The starting design was an 85-residue helical minibinder that lay against its target, a NUMOD1 domain-containing protein from Aquimarina, using its second and third helices and the loop between them. All structures and changes in binding described here came from a computational model, not from experiment.

Target sequence: MPSKTIKMDGREYYVVDKAVMKDLVHEAYIKEKTTTNQSVCTAKKAKEILGCRTTKFYQIQKDPKCKLRKSTVKGKYILASVHEELKRISNS

Starting binder sequence: SRFGREFEQLLRDILQRVRSVRSERELQRLGREAAERLDDILERYEDEYEDEAEEVQEVSSEMVDRWLRVLIEAEDLFEEIMANQ

Computed backbone of the complex, before any changes:
């Protein structure tokens, strides 16, 4: 539905129903939780996939272009991100 | 700890040996050797402790960060020495 707006303190605010706001928050929560359920791997496995030892493994993470992403599971990496980083290194 | 002492000795060795480097090729060789030595230290560290623990990974990452800073320092020293010849 088109949103309603109100003006307050020189700003324009959208007025949303409380139930709609809860649905939006719930959808954001589900999306984040689904992302955290991606396949994960150990640092050891990540190093095996990338073909590197510990020094290089942490050196590449200093690169702002690095595709590696840590999981919400402490000490684990998102497996897909390790493969993305392998592609990046291989194409450079 | 013994890993800390080995690590500190590696860092000192890099800065000491760079003074004897006479070419870019020799500098690159020193860098590769230093990386291999750090990896040997870190592998023993990770083997002795639970290597998948977040704390162990943080320490390993901090050692690499500091080693990188020392390599930058070594490069700067090399450039300074070469500029004064």

On the binder's second helix, Asp39, Asp40 and Glu43 formed salt bridges with target Arg53, and Glu46 with target Lys47. Asp39 also hydrogen-bonded to the backbone of target Thr54 and Thr55, while binder Leu42 and Leu38 rested against those threonines. Binder Glu52, in the loop, met target Thr42 and Ala43. The third helix ran past target Lys74, Gly75, Tyr58, Lys62, Thr55 and Gln59.

Each round tested replacements in the parent sequence, the best design up to that point. Below, residues belong to the binder unless marked as the target's.

In round 1, D40N/E52R ranked far worse than the starting design. Asn40 kept only a hydrogen bond to target Arg53, where aspartate had made a salt bridge. Arg52 lost the loop's hold on target Thr42 and the backbone of Ala43. Both replacements removed negative charge facing a basic surface, a plausible cause, though their effects could not be separated.

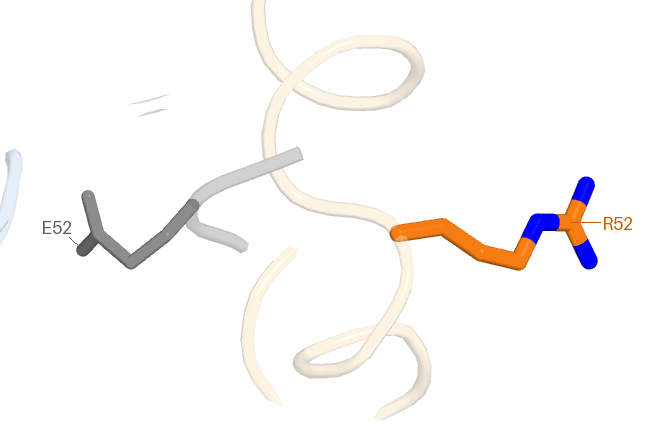
E52R, with the old binder laid onto the new pose; close-ups show old side chains in gray, new ones in orange and target residues in blue, though none is near enough here. These views use one predicted model apiece and draw its polar contacts as dashes; the text follows the consensus of the predictions, so the two can differ.

Round 2 tried A34S/S60A, which was predicted to be advantageous. Position 34, on the second helix, made no lasting contact before or after. Ala60, on the third, lay against target Tyr58 as serine had, while Ser61 gained a hydrogen bond to target Lys62 and Val64 reached target Thr55. Alanine favors helices and may suit an aromatic neighbor, but neither replacement was tested alone. Both entered the parent sequence.

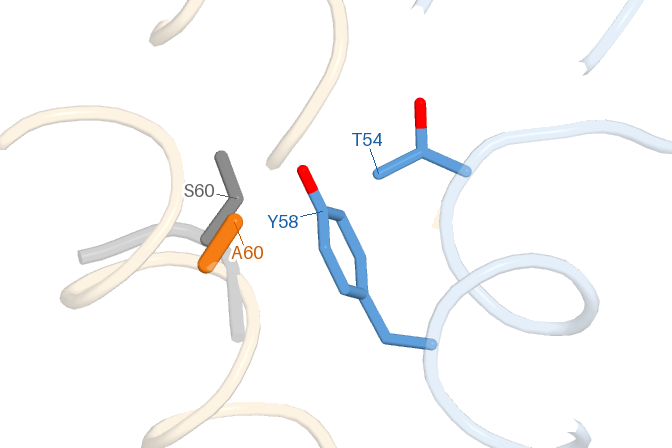
S60A beside target Thr54 and Tyr58.

Q57V/W67T, in round 3, was expected to hurt binding badly, and the model could no longer place the binder reliably. Gln57 had hydrogen-bonded to target Tyr77 and the backbone of Gly75, which a valine side chain cannot do. Trp67 had covered target Thr55. Putting short, branched residues at both sites may have loosened the third helix.

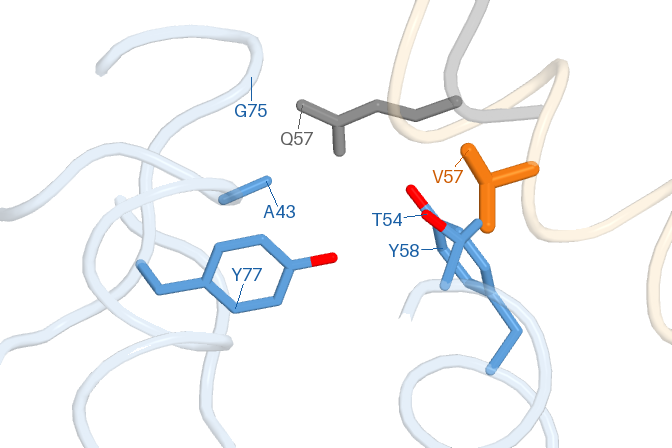
Q57V laid onto the earlier pose, near target Tyr58, Gly75 and Tyr77.

The round 4 pair, A35S/A74V, was predicted to be tolerated, with no gain, and was not kept. Ser35 only grazed target Thr55, as alanine had, and position 74 stayed clear of the target. Swapping one small residue for another at the rim apparently offered little.

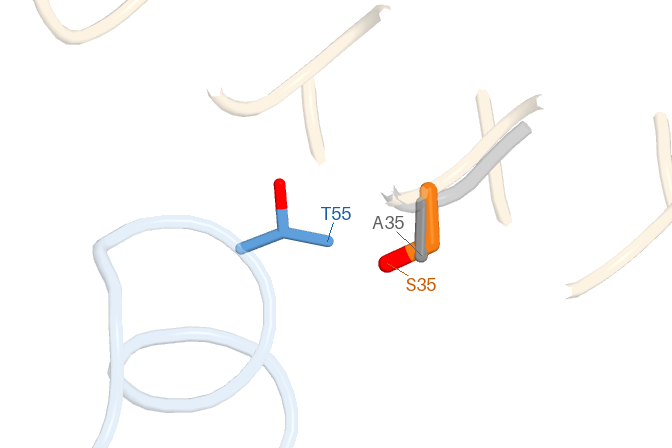
A35S next to target Thr55.

Round 5 introduced E46D/L68I and ranked worse. Asp46 kept the salt bridge to target Lys47 but, being one carbon shorter, lost the hydrogen bond and packing with target Thr54. Ile68 still touched target Gln59, although Val64 came away from target Thr55. Either the shorter acid or isoleucine's branching near the helix backbone could have been responsible.

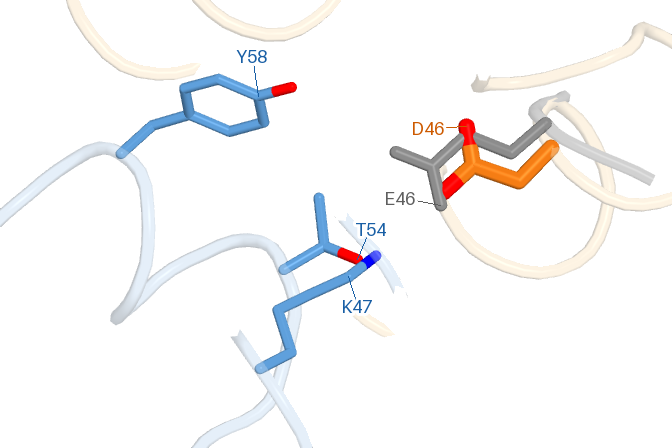
E46D with target Lys47, Thr54 and Tyr58.

E46P, tested alone in round 6, ranked level with the parent sequence. Proline gave up all of the glutamate's contacts with target Lys47 and Thr54, so these appeared dispensable, and a site near the end of the helix may accommodate proline more readily than its middle would. This shifted suspicion for round 5 toward Ile68. Glu46 stayed.

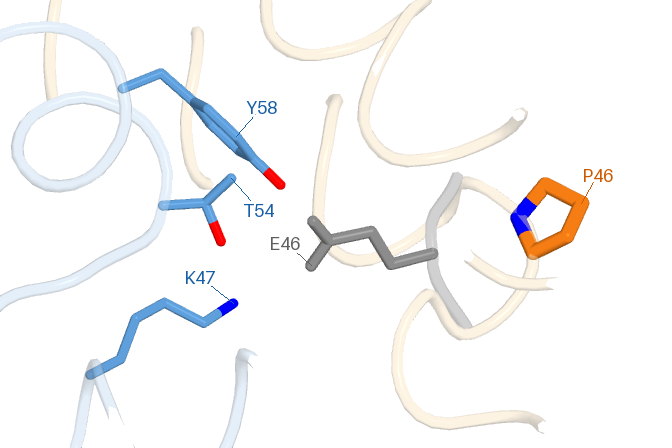
E46P with target Lys47, Thr54 and Tyr58.

In round 7, E33N/W67F/L68D was predicted to be tolerated. Position 33 remained out of contact. Phe67 took over the tryptophan's place on target Thr55, suggesting that a smaller aromatic ring sufficed, and Asp68 added a hydrogen bond to target Gln59. Meanwhile Asp39 lost some contact with target Thr55, and Glu46 with target Thr54. Gains and losses may have cancelled, and the parent sequence stood.

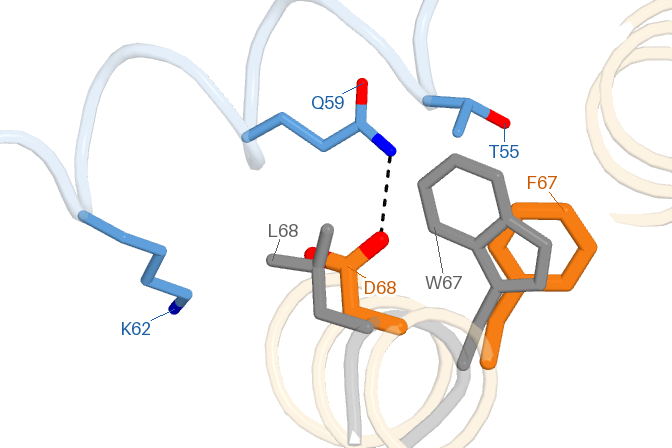
W67F and L68D with target Thr55, Gln59 and Lys62.

D39F/Q57I followed in round 8 and was predicted to be severely damaging, leaving no dependable model of the complex. Asp39 had paired with target Arg53 while accepting hydrogen bonds from the backbone of target Thr54 and Thr55, a typical way for a carboxylate to cap the start of a helix. Phenylalanine can do neither, and isoleucine cannot reproduce the hydrogen bonds of Gln57. Either loss might have been enough.

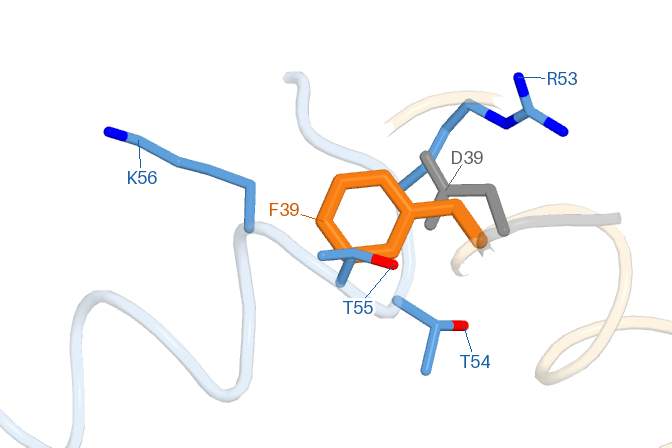
D39F laid onto the earlier pose, near target Arg53, Thr54, Thr55 and Lys56.

Round 9 combined G31I/W67F/L68D and was expected neither to help nor to hurt. Position 31, on the second helix, did not engage the target as glycine or isoleucine. Phe67 again met target Thr55 and Asp68 bonded to target Gln59, with the same losses elsewhere as in round 7. Position 68 thus seemed open to polar as well as nonpolar side chains. Nothing was carried forward.

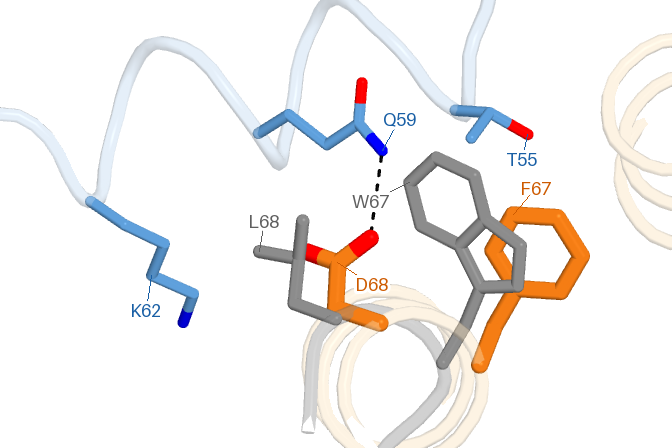
W67F and L68D, from the variant with G31I, beside target Thr55, Gln59 and Lys62.

In round 10, A35E ranked better. Where alanine and serine had only brushed target Thr55, the longer glutamate packed against it, although Asp39 ceased to do so. Added reach was the likeliest explanation. Negative charge may also have suited this basic surface, but no new salt bridge appeared. Glu35 joined the parent sequence.

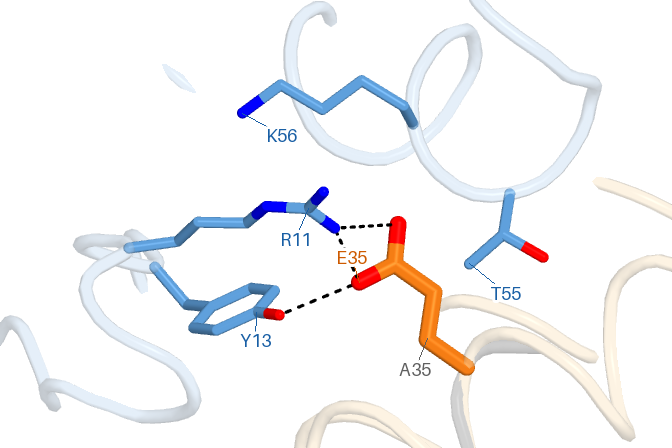
A35E, with the old binder laid onto the new pose, near target Arg11, Tyr13, Thr55 and Lys56.

The round 11 replacements, L27S/E43L/D76N, were expected to hurt substantially. Positions 27 and 76 lay outside the interface. Leu43 could not maintain the salt bridge to target Arg53, and Asp39 and Asp40 lost theirs too, with Asp39 also releasing the backbone of target Thr54. The acids may work as a cluster, though L27S could also have disturbed the binder's fold. The variant was dropped.

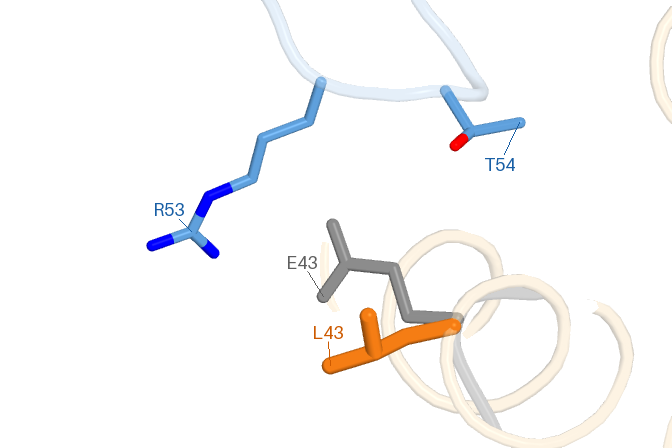
E43L beside target Arg53 and Thr54.

L68M, in round 12, was predicted to be tolerated. The flexible methionine kept the contact with target Gln59 and extended to target Lys62. This extra reach brought no computed benefit, so the parent sequence retained leucine.

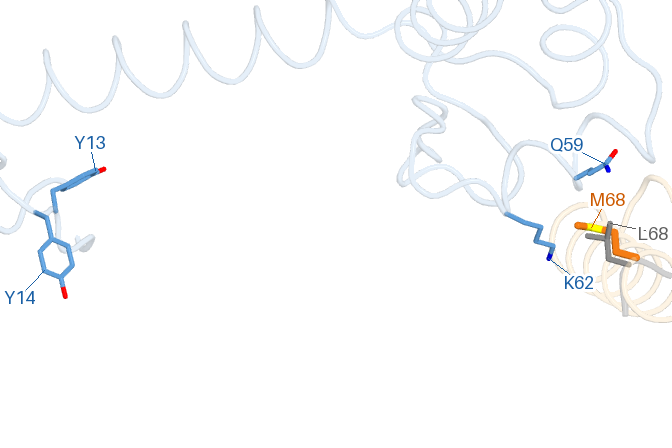
L68M among target Tyr13, Tyr14, Gln59 and Lys62.

Round 13 tested E52Y, which was predicted to be damaging. Glu52 had rested on target Thr42 and hydrogen-bonded to the backbone of target Ala43 and Lys44. Tyrosine made no lasting contact, and Ser61 slipped off target Tyr58. As with arginine in round 1, the loop seemed to lose its anchor without the glutamate, and this time the replacement was isolated.

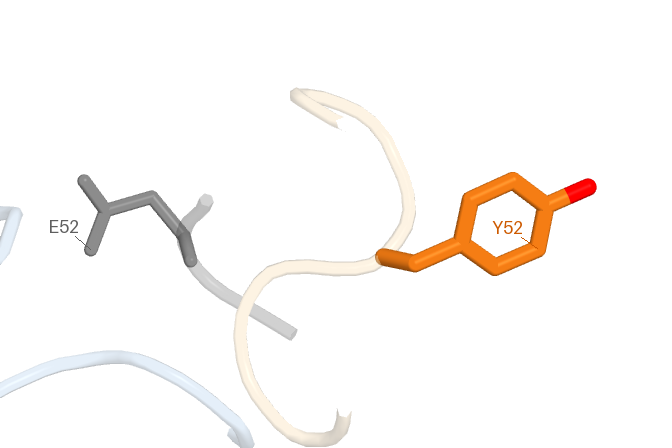
E52Y, with the old binder laid onto the new pose and no target residue near enough to draw.

For round 14, D65G/L68M/L77I was expected to help. Gly65 gave up a salt bridge with target Lys62 and hardly touched it, while Met68 packed against that lysine and target Gln59. Position 77 remained away from the target, and Glu52 gained a salt bridge to target Lys76. Since L68M alone had been neutral, the gain presumably needed at least one of the other replacements, but the contacts did not clearly explain it. All three passed into the parent sequence.

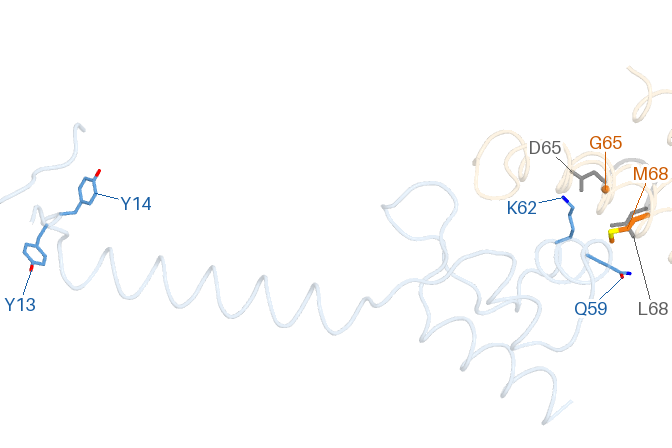
D65G and L68M among target Tyr13, Tyr14, Gln59 and Lys62.

E46R/M68I ranked worse in round 15. Arg46 put a positive charge beside target Lys47 in place of a salt bridge, and Glu52 lost its pairing with target Lys76. Ile68 retained the methionine's contacts. Given the tolerance of proline at 46, repulsion was a likelier cause than the missing bridge, but isoleucine at 68 had now appeared in two poorer variants and remained a suspect.

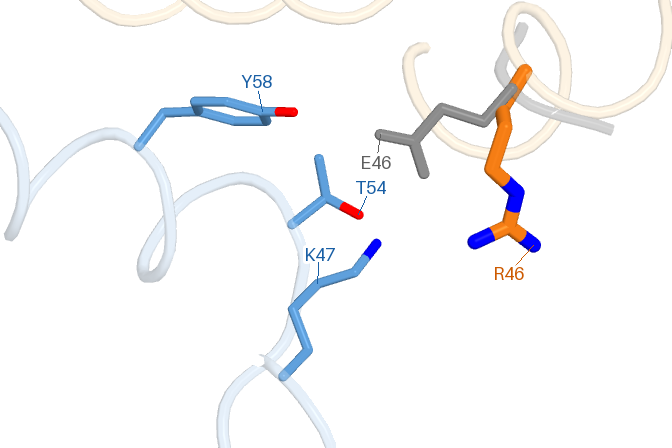
E46R with target Lys47, Thr54 and Tyr58.

With E54D, round 16 ranked about the same as the parent sequence. Early in the third helix, Asp54 still lay against target Lys74 and added a hydrogen bond to the backbone of target Gly75. Glu52, however, lost touch with target Thr42 and Lys76, perhaps offsetting that gain. Glu54 was retained.

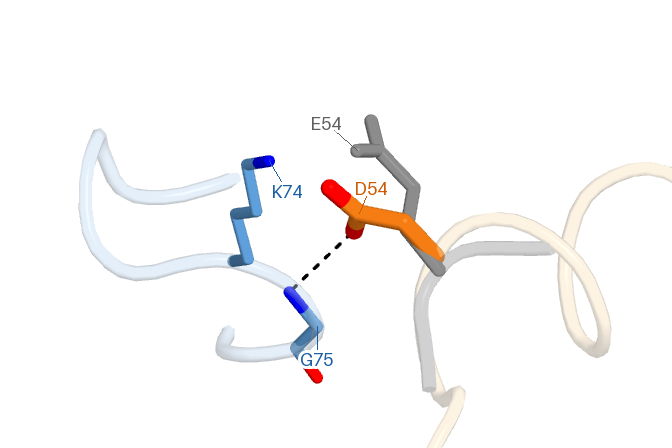
E54D beside target Lys74 and Gly75.

Round 17 made the single replacement L42A, predicted to be highly damaging. Alanine still touched target Thr54, but with much less nonpolar surface. Glu46 lost its hold on that threonine and Asp39 lost a backbone hydrogen bond to target Thr55; a new salt bridge from Glu54 to target Lys74 did not compensate. Leucine's bulk probably seated this stretch of the second helix.

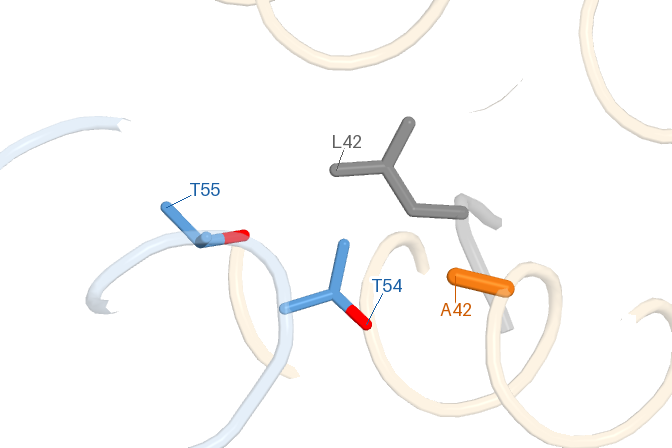
L42A beside target Thr54 and Thr55.

In round 18, D39S/E46N/Q57S ranked far worse, and no trustworthy binding arrangement emerged. All three new residues were polar, but they removed the charges facing target Arg53 and Lys47 and shortened the side chain that had reached target Gly75. Polarity alone seemed insufficient. With position 46 having accepted proline, positions 39 and 57 were the stronger suspects.

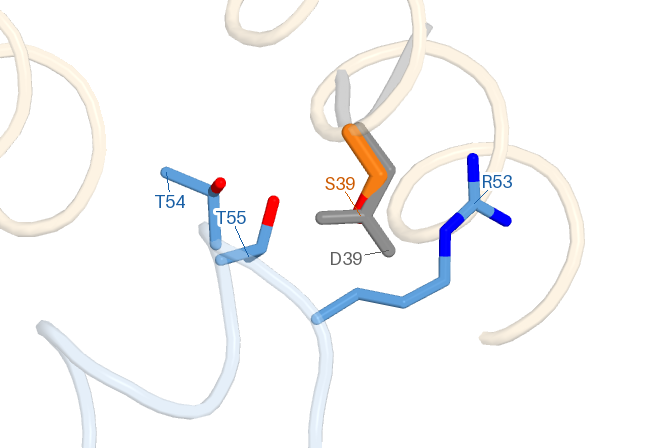
D39S laid onto the earlier pose, near target Arg53, Thr54 and Thr55.

E43T/E52D, in round 19, was expected to hurt. Thr43 only skimmed target Thr54, and both it and Asp40 lacked the former salt bridges to target Arg53, echoing round 11. Asp52 kept its charge yet reached neither target Thr42 nor Lys76, suggesting that length mattered in the loop too. The two effects could not be separated, and neither replacement was kept.

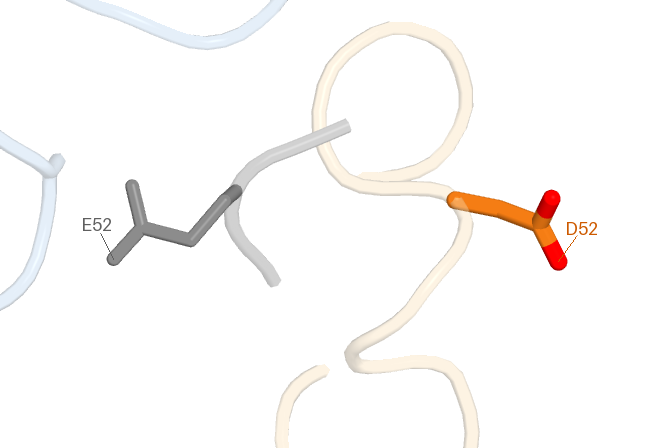
E52D, with the old binder laid onto the new pose and no target residue near enough to draw.

The best design was therefore the parent sequence from round 14, carrying A34S/A35E/S60A/D65G/L68M/L77I. It ranked far better than the starting design, and its interface was modelled with confidence.

Final binder sequence: SRFGREFEQLLRDILQRVRSVRSERELQRLGRESEERLDDILERYEDEYEDEAEEVQEVASEMVGRWMRVLIEAEDIFEEIMANQ

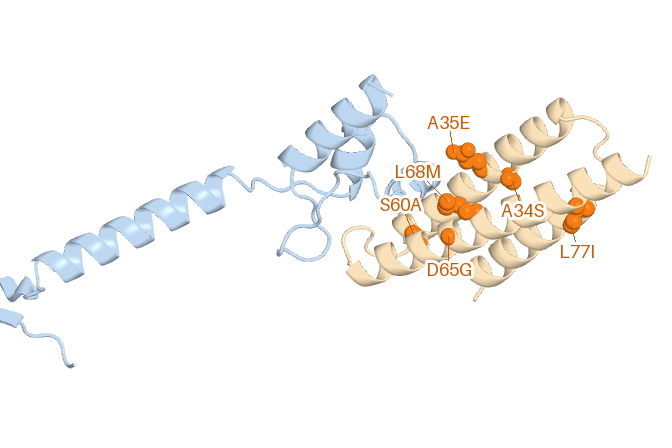
The final complex, with the target in pale blue, the binder in pale orange and side chains that differ from the start as orange spheres.

Overall, the predictions favored an acidic second helix facing target Arg53, Thr54 and Thr55. Asp39, Asp40 and Glu43 surrounded the arginine, the bulky Leu42 covered target Thr54, and the long Glu35 reached target Thr55. They also favored glutamate at 52 to secure the loop, and glutamine at 57 to bond with the backbone of target Gly75. Support was most direct for positions 35, 42 and 52, since Asp39, Asp40, Glu43 and Gln57 were only ever replaced in combination.

Along the third helix, the predictions were compatible with alanine at 60 against target Tyr58 and an aromatic ring at 67 against target Thr55. Either acid served at 54, leucine, methionine or aspartate was acceptable at 68, and the salt bridges from 46 and 65 appeared optional. The predictions argued against stripping charge from the cluster around target Arg53, shrinking Leu42, or replacing Glu52 or Gln57, and more tentatively against a positive charge at 46 or isoleucine at 68.